The surface this nanobody covers on its target, a Nif11 domain-containing protein from Selenomonadaceae, is built from several helices and their connecting loops. It mixes hydrophobic side chains with acidic residues and exposed backbone.

Target sequence: MALDRSAVIDEVQKLVDAPSVYEGLKAKAEVFLEAVDTPQEKSAFRTLIDEIKSDVLTIDQLISFTESADGVALFGAQRAGEYNAAAKQAKEQGEDTCICPACQAGKEILANQAAIVS

Starting nanobody: EVQLVESGGGVVQPGGSLRLSCAASGSVSNVDYWYWYRQAAGIERELIATILLRTFIAYVDSVKGRFTISRDNSENTMYLQMNSLRAEDTGLYYCAAIVTGDINGPKYWGQGTLVTVSS

Structure prediction before any mutation:
């Protein structure tokens, strides 16, 4: 289901509010939100889109990390296993992008960018 | 060749704050994966925080809510803001990085910076 302009703006707000979002991505998202309904809206959005494209993990990277010693150390064995299982299930359903809130908001913004820049 | 240099360690009272830095230099234009580790006397080095690419940040439960990892890509520098410090946070703090390649590949390591939390 395609998102309209206001729904895309809501996804950008989710990106800003995500607990694990990188500061540089958050800053560009905030610039876009401030530019909504101004002449700079589309250019700010294109800058945000370019940043998102380089910033998200793939589902395979998430699977690999949650199986690693580093992932187990950060999350603990139980939570790493749960995250790994959720990632594998999402991949089986066709997901290519990390399932964390920031990455999912980024994916939805990319998939619906025509609602802003068309 | 890449070198990582930590700074910002020191002595602080419980409840205090410190900000650690890790600067990458040498043959480096970007760092894909950044890590903070710490090591208390007599125990194994512990991964405590990571920033993977630019969107995925995670912390071990013992520091979550107190420590904040961040990066400045223009300076190839990672930071760790440490608030509400406790005696158990005392140790050597190491940065590590994977410049490019596999998320589980070999890491470059810094020499460590000492943090002492004592009254």
């Amino acid at each position: 289901m395609a998102l309209d302009r206001s729904a895309v703006i809501d996804e950008v707000q989710k990106l800003v509010d995500a607990p694990s979002v990188y500061e540089g991505l958050k800053a560009k998202a905030e610039v876009f939100l401030e530019a909504v309904d101004t002449p700079q809206e589309k250019s700010a959005f294109r800058t945000l889109i370019d940043e998102i494209k380089s910033d998200v993990l793939t589902i395979d990277q998430l699977i690999s990390f949650t199986e690693s010693a580093d992932g187990v150390a950060l999350f603990g064995a139980q939570r790493a296993g749960e995250y790994n299982a959720a990632a594998k299930q999402a991949k089986e359903q066709g997901e290519d992008t990390c399932i964390c809130p920031a990455c999912q908001a980024g994916k939805e913004i990319l998939a619906n960018q025509a609602a802003i820049v068309s | 060749e890449v070198q990582l240099v930590e700074s910002g360690g020191g002595v602080v009272q419980p409840g205090g704050s410190l900000r650690l830095s890790c600067a990458a230099s040498g043959s480096v234009s970007n760092v894909d994966y950044w890590y903070w580790y710490r090591q208390a006397a007599g125990i194994e080095r512990e991964l405590i925080a990571t920033i993977l690419l630019r969107t995925f940040i995670a912390y071990v439960d013992s520091v979550k809510g107190r420590f904040t990892i961040s990066r400045d890509n223009s300076e190839n520098t990672m930071y760790l803001q440490m608030n509400s410090l406790r005696a158990e946070d005392t140790g050597l703090y190491y940065c590590a990085a994977i410049v490019t390649g596999d998320i589980n590949g070999p890491k470059y390591w810094g020499q460590g910076t000492l943090v002492t939390v004592s009254s």

All structures and outcomes here are computed, so a verdict on binding describes the quality of a modelled interface that no experiment has checked. Numbering runs sequentially along each chain and follows no antibody scheme.

At the start, the binder's CDR2 loop lies across target Ser20, Tyr22, Asp55 and Leu57. CDR1 reaches target Gln61, CDR3 meets target Ser64 and Phe65, and the framework touches target Asp70 and Leu74. Each variant makes its swaps in the current lead, the best binder so far, and is compared with it. The starting nanobody is the first lead.

## Variant 1

What follows from swapping threonine 50 to methionine and arginine 54 to tyrosine?

Prediction: The variant ranks far worse. In the current lead, Thr50 rests on target Leu74, while Arg54 contacts target Tyr22 and forms a salt bridge with Asp55. Tyrosine cannot keep that charge pair, and methionine needs more room, but the variant has no reliable modelled placement to show which matters.

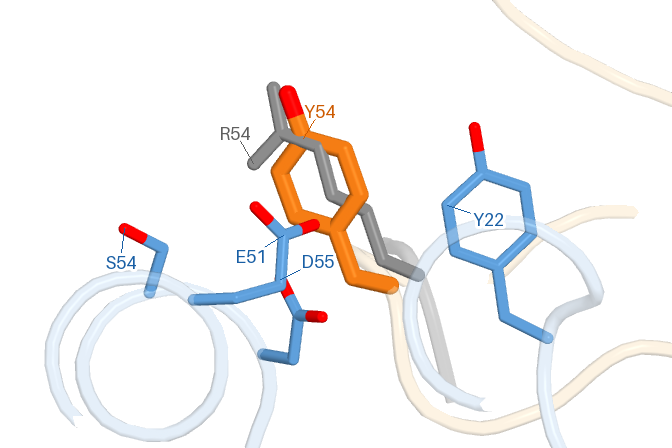
Arginine 54 to tyrosine, with the old side chain gray, the new one orange, and target Tyr22, Glu51, Ser54 and Asp55 blue. Here and below, any dashes link polar atoms that lie close in one sampled model; the text follows the consensus of the predictions, so the two can differ.

## Variant 2

How does the binder fare with leucine 52 to glutamine, leucine 53 to proline and asparagine 104 to glutamine?

Prediction: It comes out far behind, and its position on the target becomes uncertain. Both leucines originally cover target Leu57, and Asn104 hydrogen-bonds to target Ser64. A polar glutamine and a backbone-constraining proline may disrupt that hydrophobic cover.

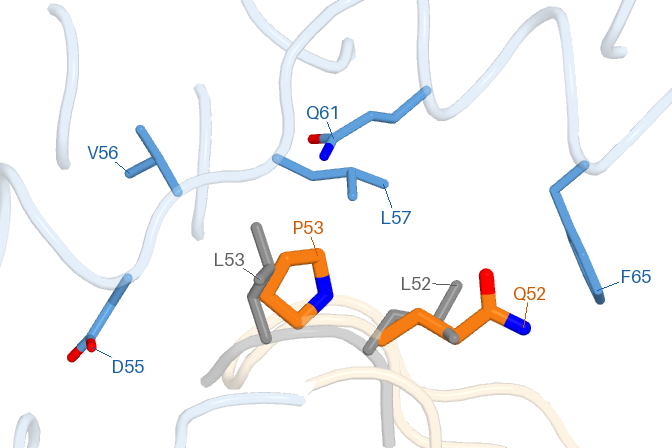
Leucine 53 to proline and leucine 52 to glutamine, near target Leu57 and Phe65.

## Variant 3

What about leucine 53 to threonine, threonine 55 to isoleucine and isoleucine 57 to threonine?

Prediction: This variant ranks better and becomes the current lead, carrying all three swaps forward. Position 53 trades packing on target Leu57 for a hydrogen bond to the target's Asp55 backbone. Position 55 gives up its bonds to Asp55, pairs backbones with target Tyr22, and settles its isoleucine among target Leu25, Val56, Ala102 and Cys103. Thr57 hydrogen-bonds twice to the backbone of target Ser20, where isoleucine only packs.

The loop apparently matches the surface better, with hydrocarbon in a hydrophobic pocket and hydroxyls beside exposed backbone, though no swap can claim the gain alone.

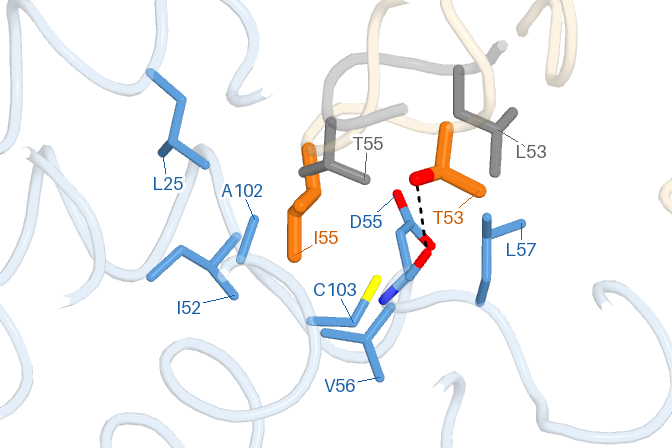
Threonine 55 to isoleucine and leucine 53 to threonine, near target Leu25, Asp55, Val56 and Cys103.

## Variant 4

Where do threonine 53 to arginine, isoleucine 55 to serine and threonine 57 to isoleucine leave the design?

Prediction: It is expected to be a much weaker binder. Ser55 leaves the hydrophobic pocket to bond with target Asp55, Ile57 loses both bonds to target Ser20, and Arg53 bonds to the backbone of target Ser54. The loop largely returns to its starting contacts, which probably explains the drop.

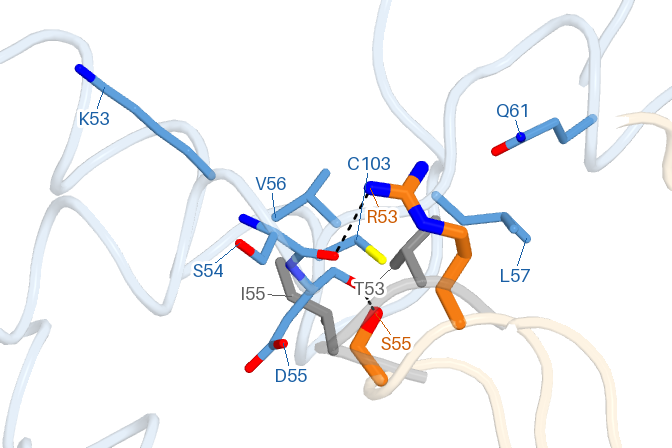
Isoleucine 55 to serine and threonine 53 to arginine, near target Ser54, Asp55 and Val56.

## Variant 5

What is the effect of arginine 54 to lysine with threonine 57 to tyrosine?

Prediction: The calculation strongly disfavors the pair and finds no dependable complex. In the current lead, Arg54 touches target Glu51 and Thr57 bonds to target Ser20. Lysine keeps the charge, so the bulky ring at 57 is a plausible but unproven cause.

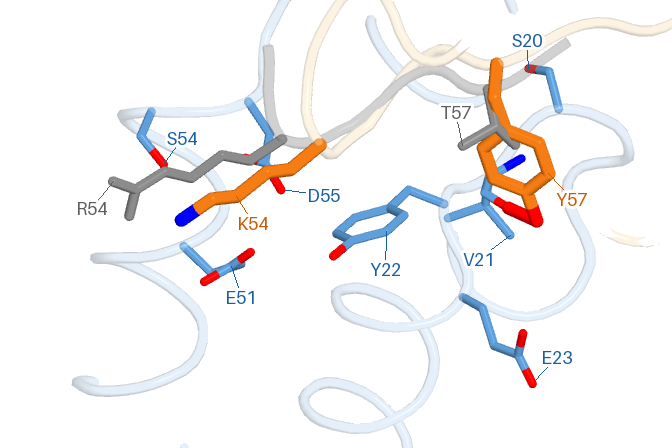
Arginine 54 to lysine and threonine 57 to tyrosine, near target Ser20, Tyr22 and Glu51.

## Variant 6

How do threonine 53 to tyrosine and isoleucine 55 to glycine compare with the current lead?

Prediction: They underperform in silico. Tyr53 exchanges contact with target Asp55 for target Leu57 and Gln61. Glycine has no side chain to fill the pocket, and binder Thr57 loses its backbone pairing with target Ser20. The ring's new contacts seem too little to compensate.

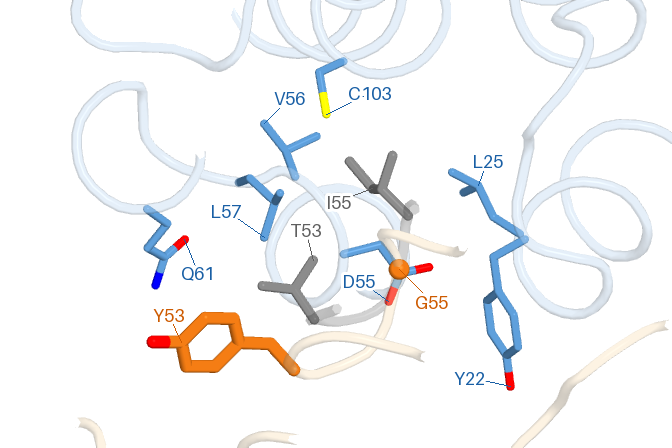
Isoleucine 55 to glycine and threonine 53 to tyrosine, near target Leu25, Leu57 and Gln61.

## Variant 7

What happens with tyrosine 35 to phenylalanine and threonine 57 to isoleucine?

Prediction: The design ranks worse. Each swap removes a hydroxyl. Position 35 only grazes the target either way, while Ile57 keeps its backbone pairing with target Ser20 but lacks threonine's side-chain bond. Binder Ile51 and Val60 also lose contact with target Tyr22 and Leu74, so the cost may be spread over several small losses.

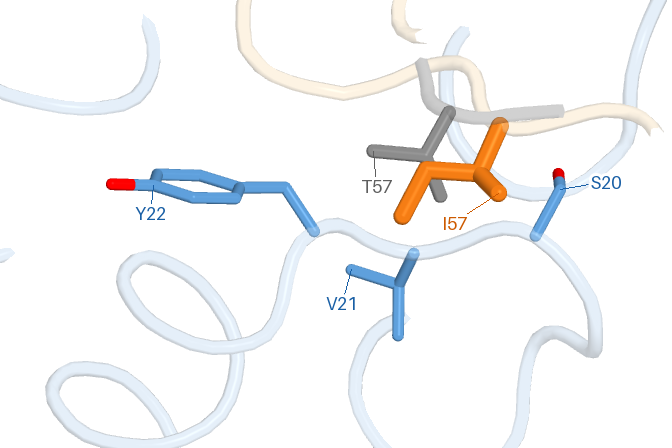
Threonine 57 to isoleucine, beside target Ser20, Val21 and Tyr22.

## Variant 8

What comes of isoleucine 55 to serine, glycine 101 to proline and asparagine 104 to glycine?

Prediction: This combination comes out behind. Ser55 bonds to target Asp55 instead of filling the pocket. In CDR3, Gly104 loses the hydrogen bond to target Ser64, and Pro101 loses a faint contact with target Gln61. Either loop could contribute.

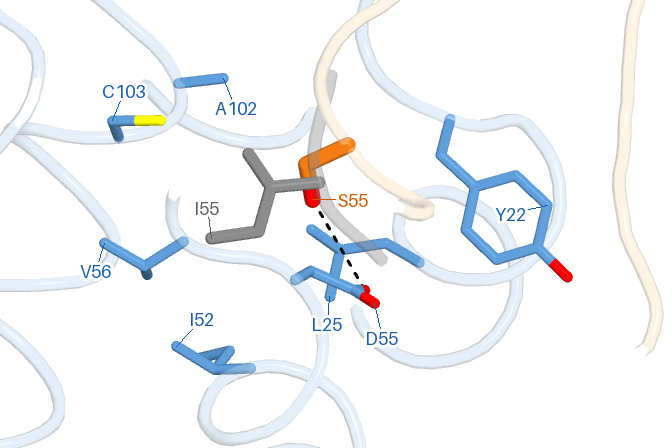
Isoleucine 55 to serine, among target Leu25, Asp55, Val56 and Ala102.

## Variant 9

How does CDR2 respond to isoleucine 55 to threonine, phenylalanine 56 to proline and threonine 57 to isoleucine?

Prediction: A much weaker binder is expected, with no trustworthy docking. In the current lead, Phe56 lies against target Ser20, Leu57, Phe75 and Cys100, and both its neighbors pair with target backbone. Proline removes the ring and may distort this whole stretch.

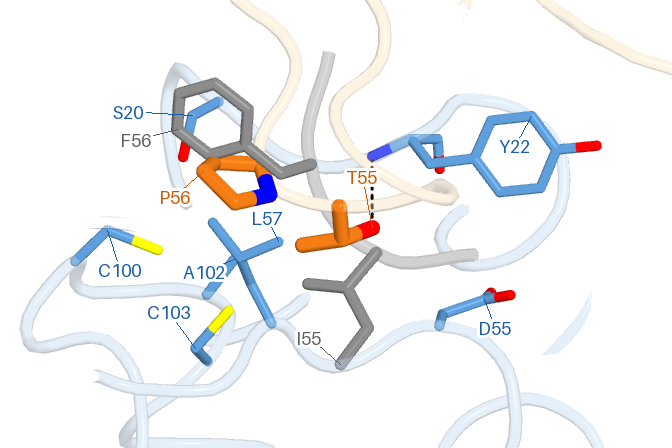
Isoleucine 55 to threonine and phenylalanine 56 to proline, near target Ser20, Leu57 and Cys100.

## Variant 10

What if the swaps are threonine 53 to arginine, isoleucine 55 to threonine and isoleucine 103 to valine?

Prediction: The calculation disfavors them. Arg53 shifts its hydrogen bond to target Ser54, and Val103 still touches target Phe65. Thr55 retains target Leu25 and Val56 but loses Ala102, Cys103 and the pairing with Tyr22. Its new bonds to target backbone may be poor compensation for a partly emptied pocket.

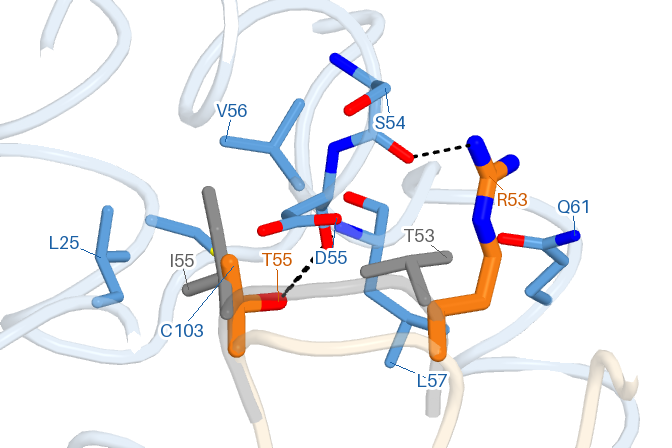
Isoleucine 55 to threonine and threonine 53 to arginine, near target Leu25, Ser54 and Asp55.

## Variant 11

How does isoleucine 55 to serine fare alongside aspartate 102 to asparagine?

Prediction: It ranks worse. Ser55 only brushes target Ser20, Tyr22 and Ala102, losing isoleucine's packing and backbone bond. Binder position 102 has no lasting target contact before or after, which points to the vacated pocket as the likelier cause.

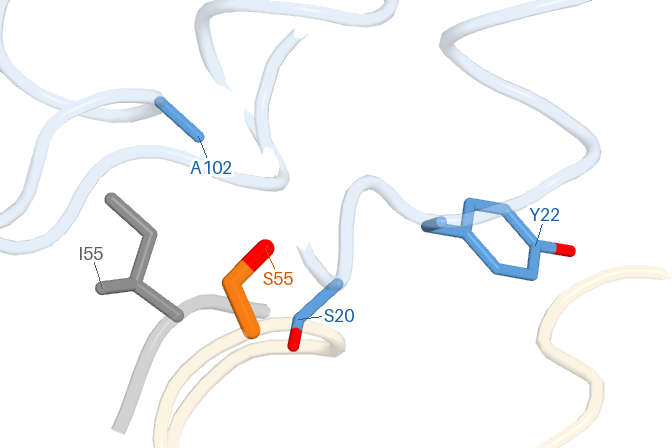
Isoleucine 55 to serine, with the old binder laid onto the new pose, near target Ser20, Tyr22 and Ala102.

## Variant 12

What results from threonine 53 to tyrosine, isoleucine 55 to leucine and threonine 57 to aspartate?

Prediction: The variant falls far behind and cannot be placed with confidence. Both threonines that bond to target backbone are gone. Aspartate's charged side chain cannot donate a hydrogen bond, and leucine branches differently from isoleucine, so any of the three might spoil the fit.

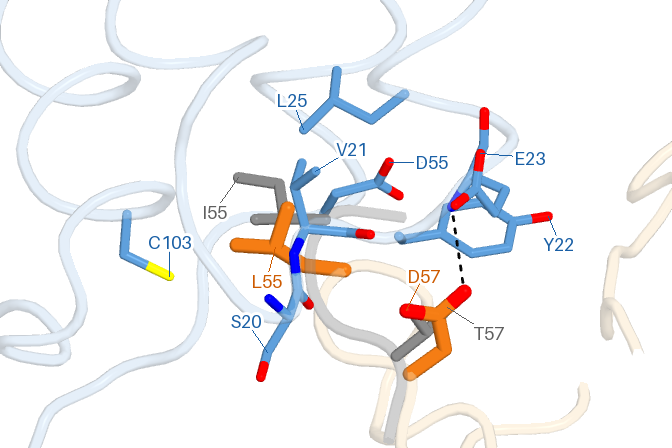
Isoleucine 55 to leucine and threonine 57 to aspartate, near target Ser20, Tyr22 and Leu25.

## Variant 13

What do tyrosine 33 to leucine and phenylalanine 56 to histidine do?

Prediction: Together they underperform in silico. Leu33 cannot make tyrosine's hydrogen bond to target Gln61. His56 bonds to target Ser20 and keeps Cys100, but loses target Leu57 and Phe75. A smaller, more polar ring probably suits those hydrophobic partners less well.

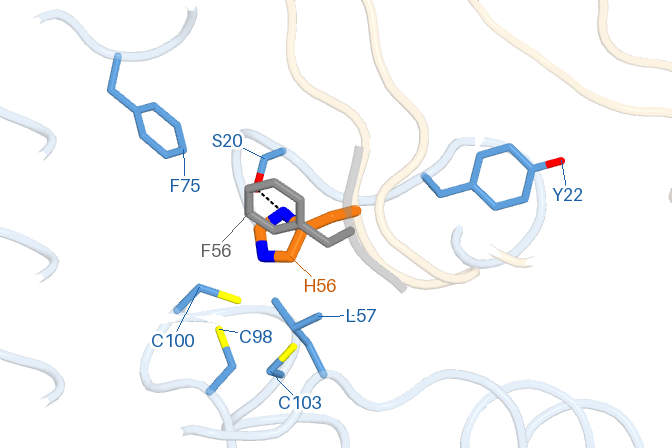
Phenylalanine 56 to histidine, among target Ser20, Leu57, Phe75 and Cys100.

## Variant 14

Where does a design with tyrosine 35 to alanine and isoleucine 103 to tyrosine rank?

Prediction: It ranks worse. Position 103 moves from target Phe65 to Ser64 and Ser68, and Ala35 loses a marginal contact with target Asp70. Binder Tyr33 switches its hydrogen bond from target Gln61 to Asp70, and Ile55 loses its pairing with target Tyr22, suggesting a wider shift in the binder's seating.

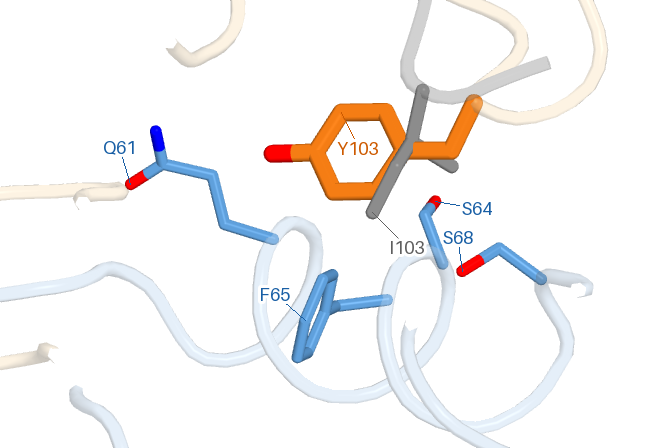
Isoleucine 103 to tyrosine, with the old binder laid onto the new pose, near target Ser64, Phe65 and Ser68.

## Variant 15

What about threonine 50 to methionine with glycine 101 to serine?

Prediction: This is expected to be a weaker binder. Met50 presses against target Phe65 and Leu74, where threonine only skims Leu74, and position 101 still just reaches target Gln61. The contacts increase, so they do not explain the result.

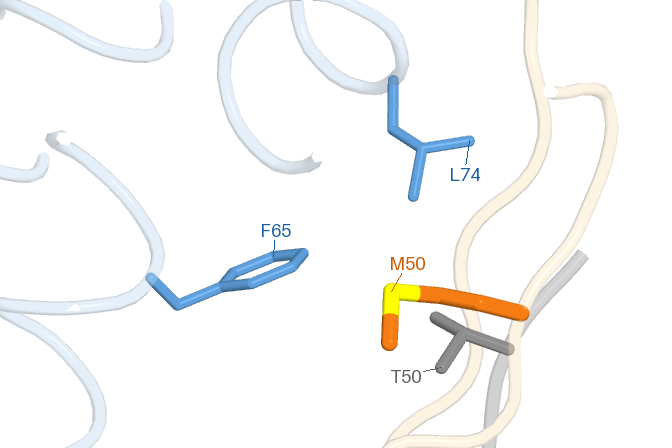
Threonine 50 to methionine, beside target Phe65 and Leu74.

## Variant 16

What follows from threonine 50 to alanine and alanine 58 to leucine?

Prediction: The variant comes out far ahead and becomes the current lead, with both swaps kept. Ala50, like threonine, hardly meets target Leu74. Leu58 keeps alanine's contacts with target Leu74 and Phe75 and extends to Phe65. Binder Arg54 and Phe56 also gain contacts, although Thr57 loses its side-chain bond to target Ser20.

Leucine plausibly covers this hydrophobic patch more fully, and a small residue at 50 may leave it room. Neither swap is tested alone.

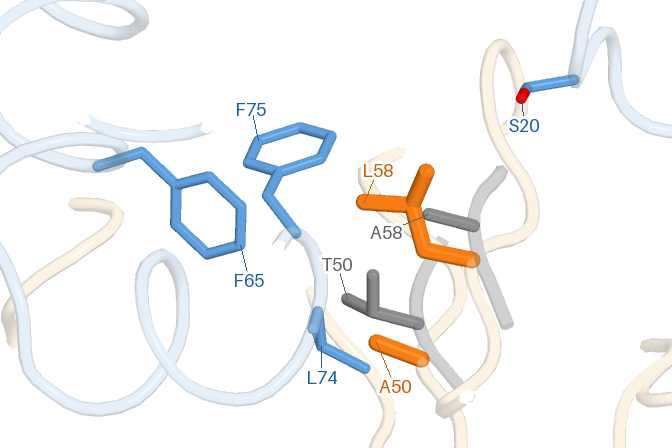
Alanine 58 to leucine and threonine 50 to alanine, near target Phe65, Leu74 and Phe75.

## Variant 17

How does the new lead respond to isoleucine 55 to serine and leucine 58 to alanine?

Prediction: The result ranks far worse. Ser55 touches only target Asp55, and Ala58 no longer reaches target Phe65. Binder Tyr37 also loses its bond to target Asp70. Withdrawing from two hydrophobic sites at once probably accounts for the large drop.

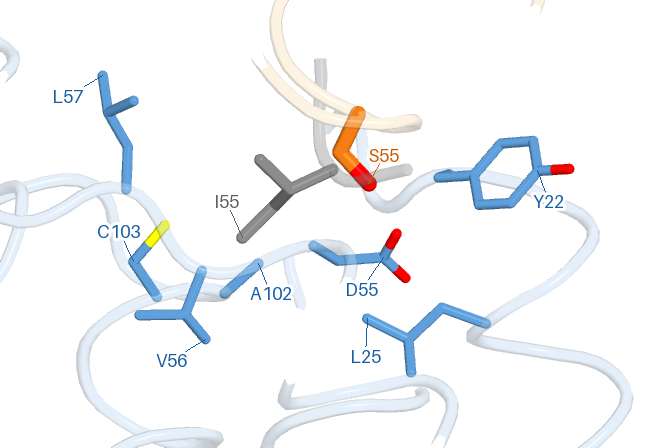
Isoleucine 55 to serine, among target Leu25, Asp55, Val56 and Cys103.

## Variant 18

What is the effect of threonine 53 to arginine and arginine 54 to tyrosine?

Prediction: The variant ranks about level, and the current lead stays. Tyr54 still lies against target Tyr22 and Asp55 but gives up the salt bridges to Glu51 and Asp55. Arg53 bonds to the backbone of target Ser54 and Val56 instead of Asp55. Either those salt bridges contribute little or the new contacts offset their loss.

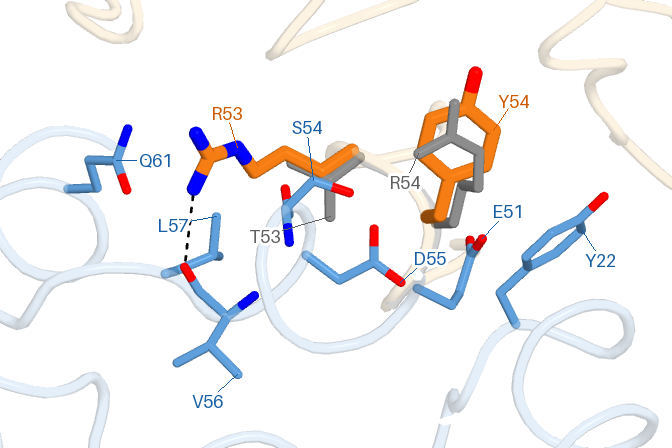
Arginine 54 to tyrosine and threonine 53 to arginine, near target Tyr22, Glu51 and Asp55.

## Variant 19

What happens with isoleucine 55 to serine and threonine 57 to isoleucine?

Prediction: The pair is heavily disfavored, and no convincing complex emerges. In the current lead, Ile55 fills the pocket and pairs with target Tyr22, while Thr57 pairs with target Ser20. Reversing their hydrophobic and polar character likely unseats the loop, even with Leu58 present.

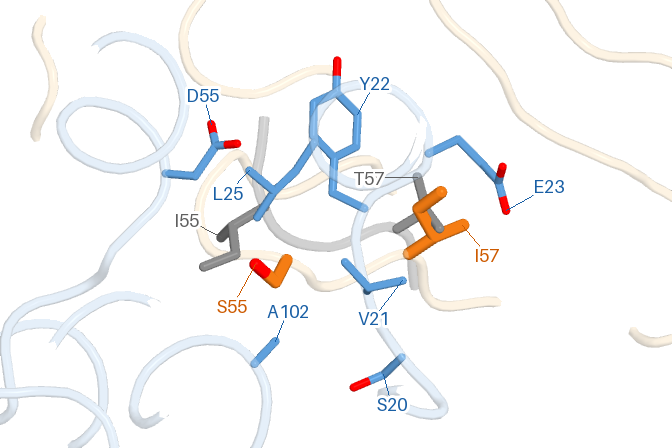
Isoleucine 55 to serine and threonine 57 to isoleucine, near target Ser20, Tyr22 and Leu25.

## What the predictions favor

The best design overall is variant 16, which ranks far better than the start and has a confidently modelled interface. Its new residues are Ala50, Thr53, Ile55, Thr57 and Leu58.

Final nanobody: EVQLVESGGGVVQPGGSLRLSCAASGSVSNVDYWYWYRQAAGIERELIAAILTRIFTLYVDSVKGRFTISRDNSENTMYLQMNSLRAEDTGLYYCAAIVTGDINGPKYWGQGTLVTVSS

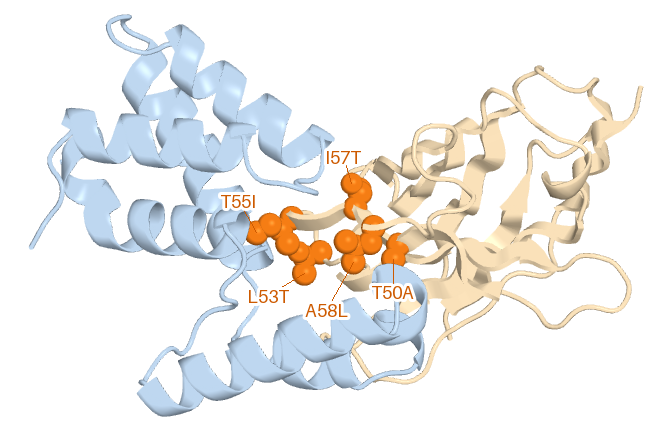
The whole final complex, with the target pale blue, the binder pale orange and the side chains that differ from the start as orange spheres.

The predictions favor an interface carried by three hydrophobic CDR2 side chains. Ile55 fills the pocket of target Leu25, Val56, Ala102 and Cys103, Phe56 covers target Leu57 and Cys100, and Leu58 spans target Phe65, Leu74 and Phe75. They are best accompanied by a small residue at 50 and by threonines at 53 and 57, beside the backbone of target Asp55 and Ser20. Arg54 meets the target's acidic residues, though tyrosine serves about as well when paired with Arg53. Around this core, the binder keeps polar links from Tyr33 to target Gln61, from Asn104 to target Ser64, and from Tyr37 and Lys107 to target Asp70.

The calculation disfavors designs with a small or polar residue at 55, histidine at 56, proline at 53 or 56, methionine at 50, or isoleucine, tyrosine or aspartate at 57. Because every variant combines swaps, these preferences are inferences, and the most consistently supported is to keep isoleucine at 55.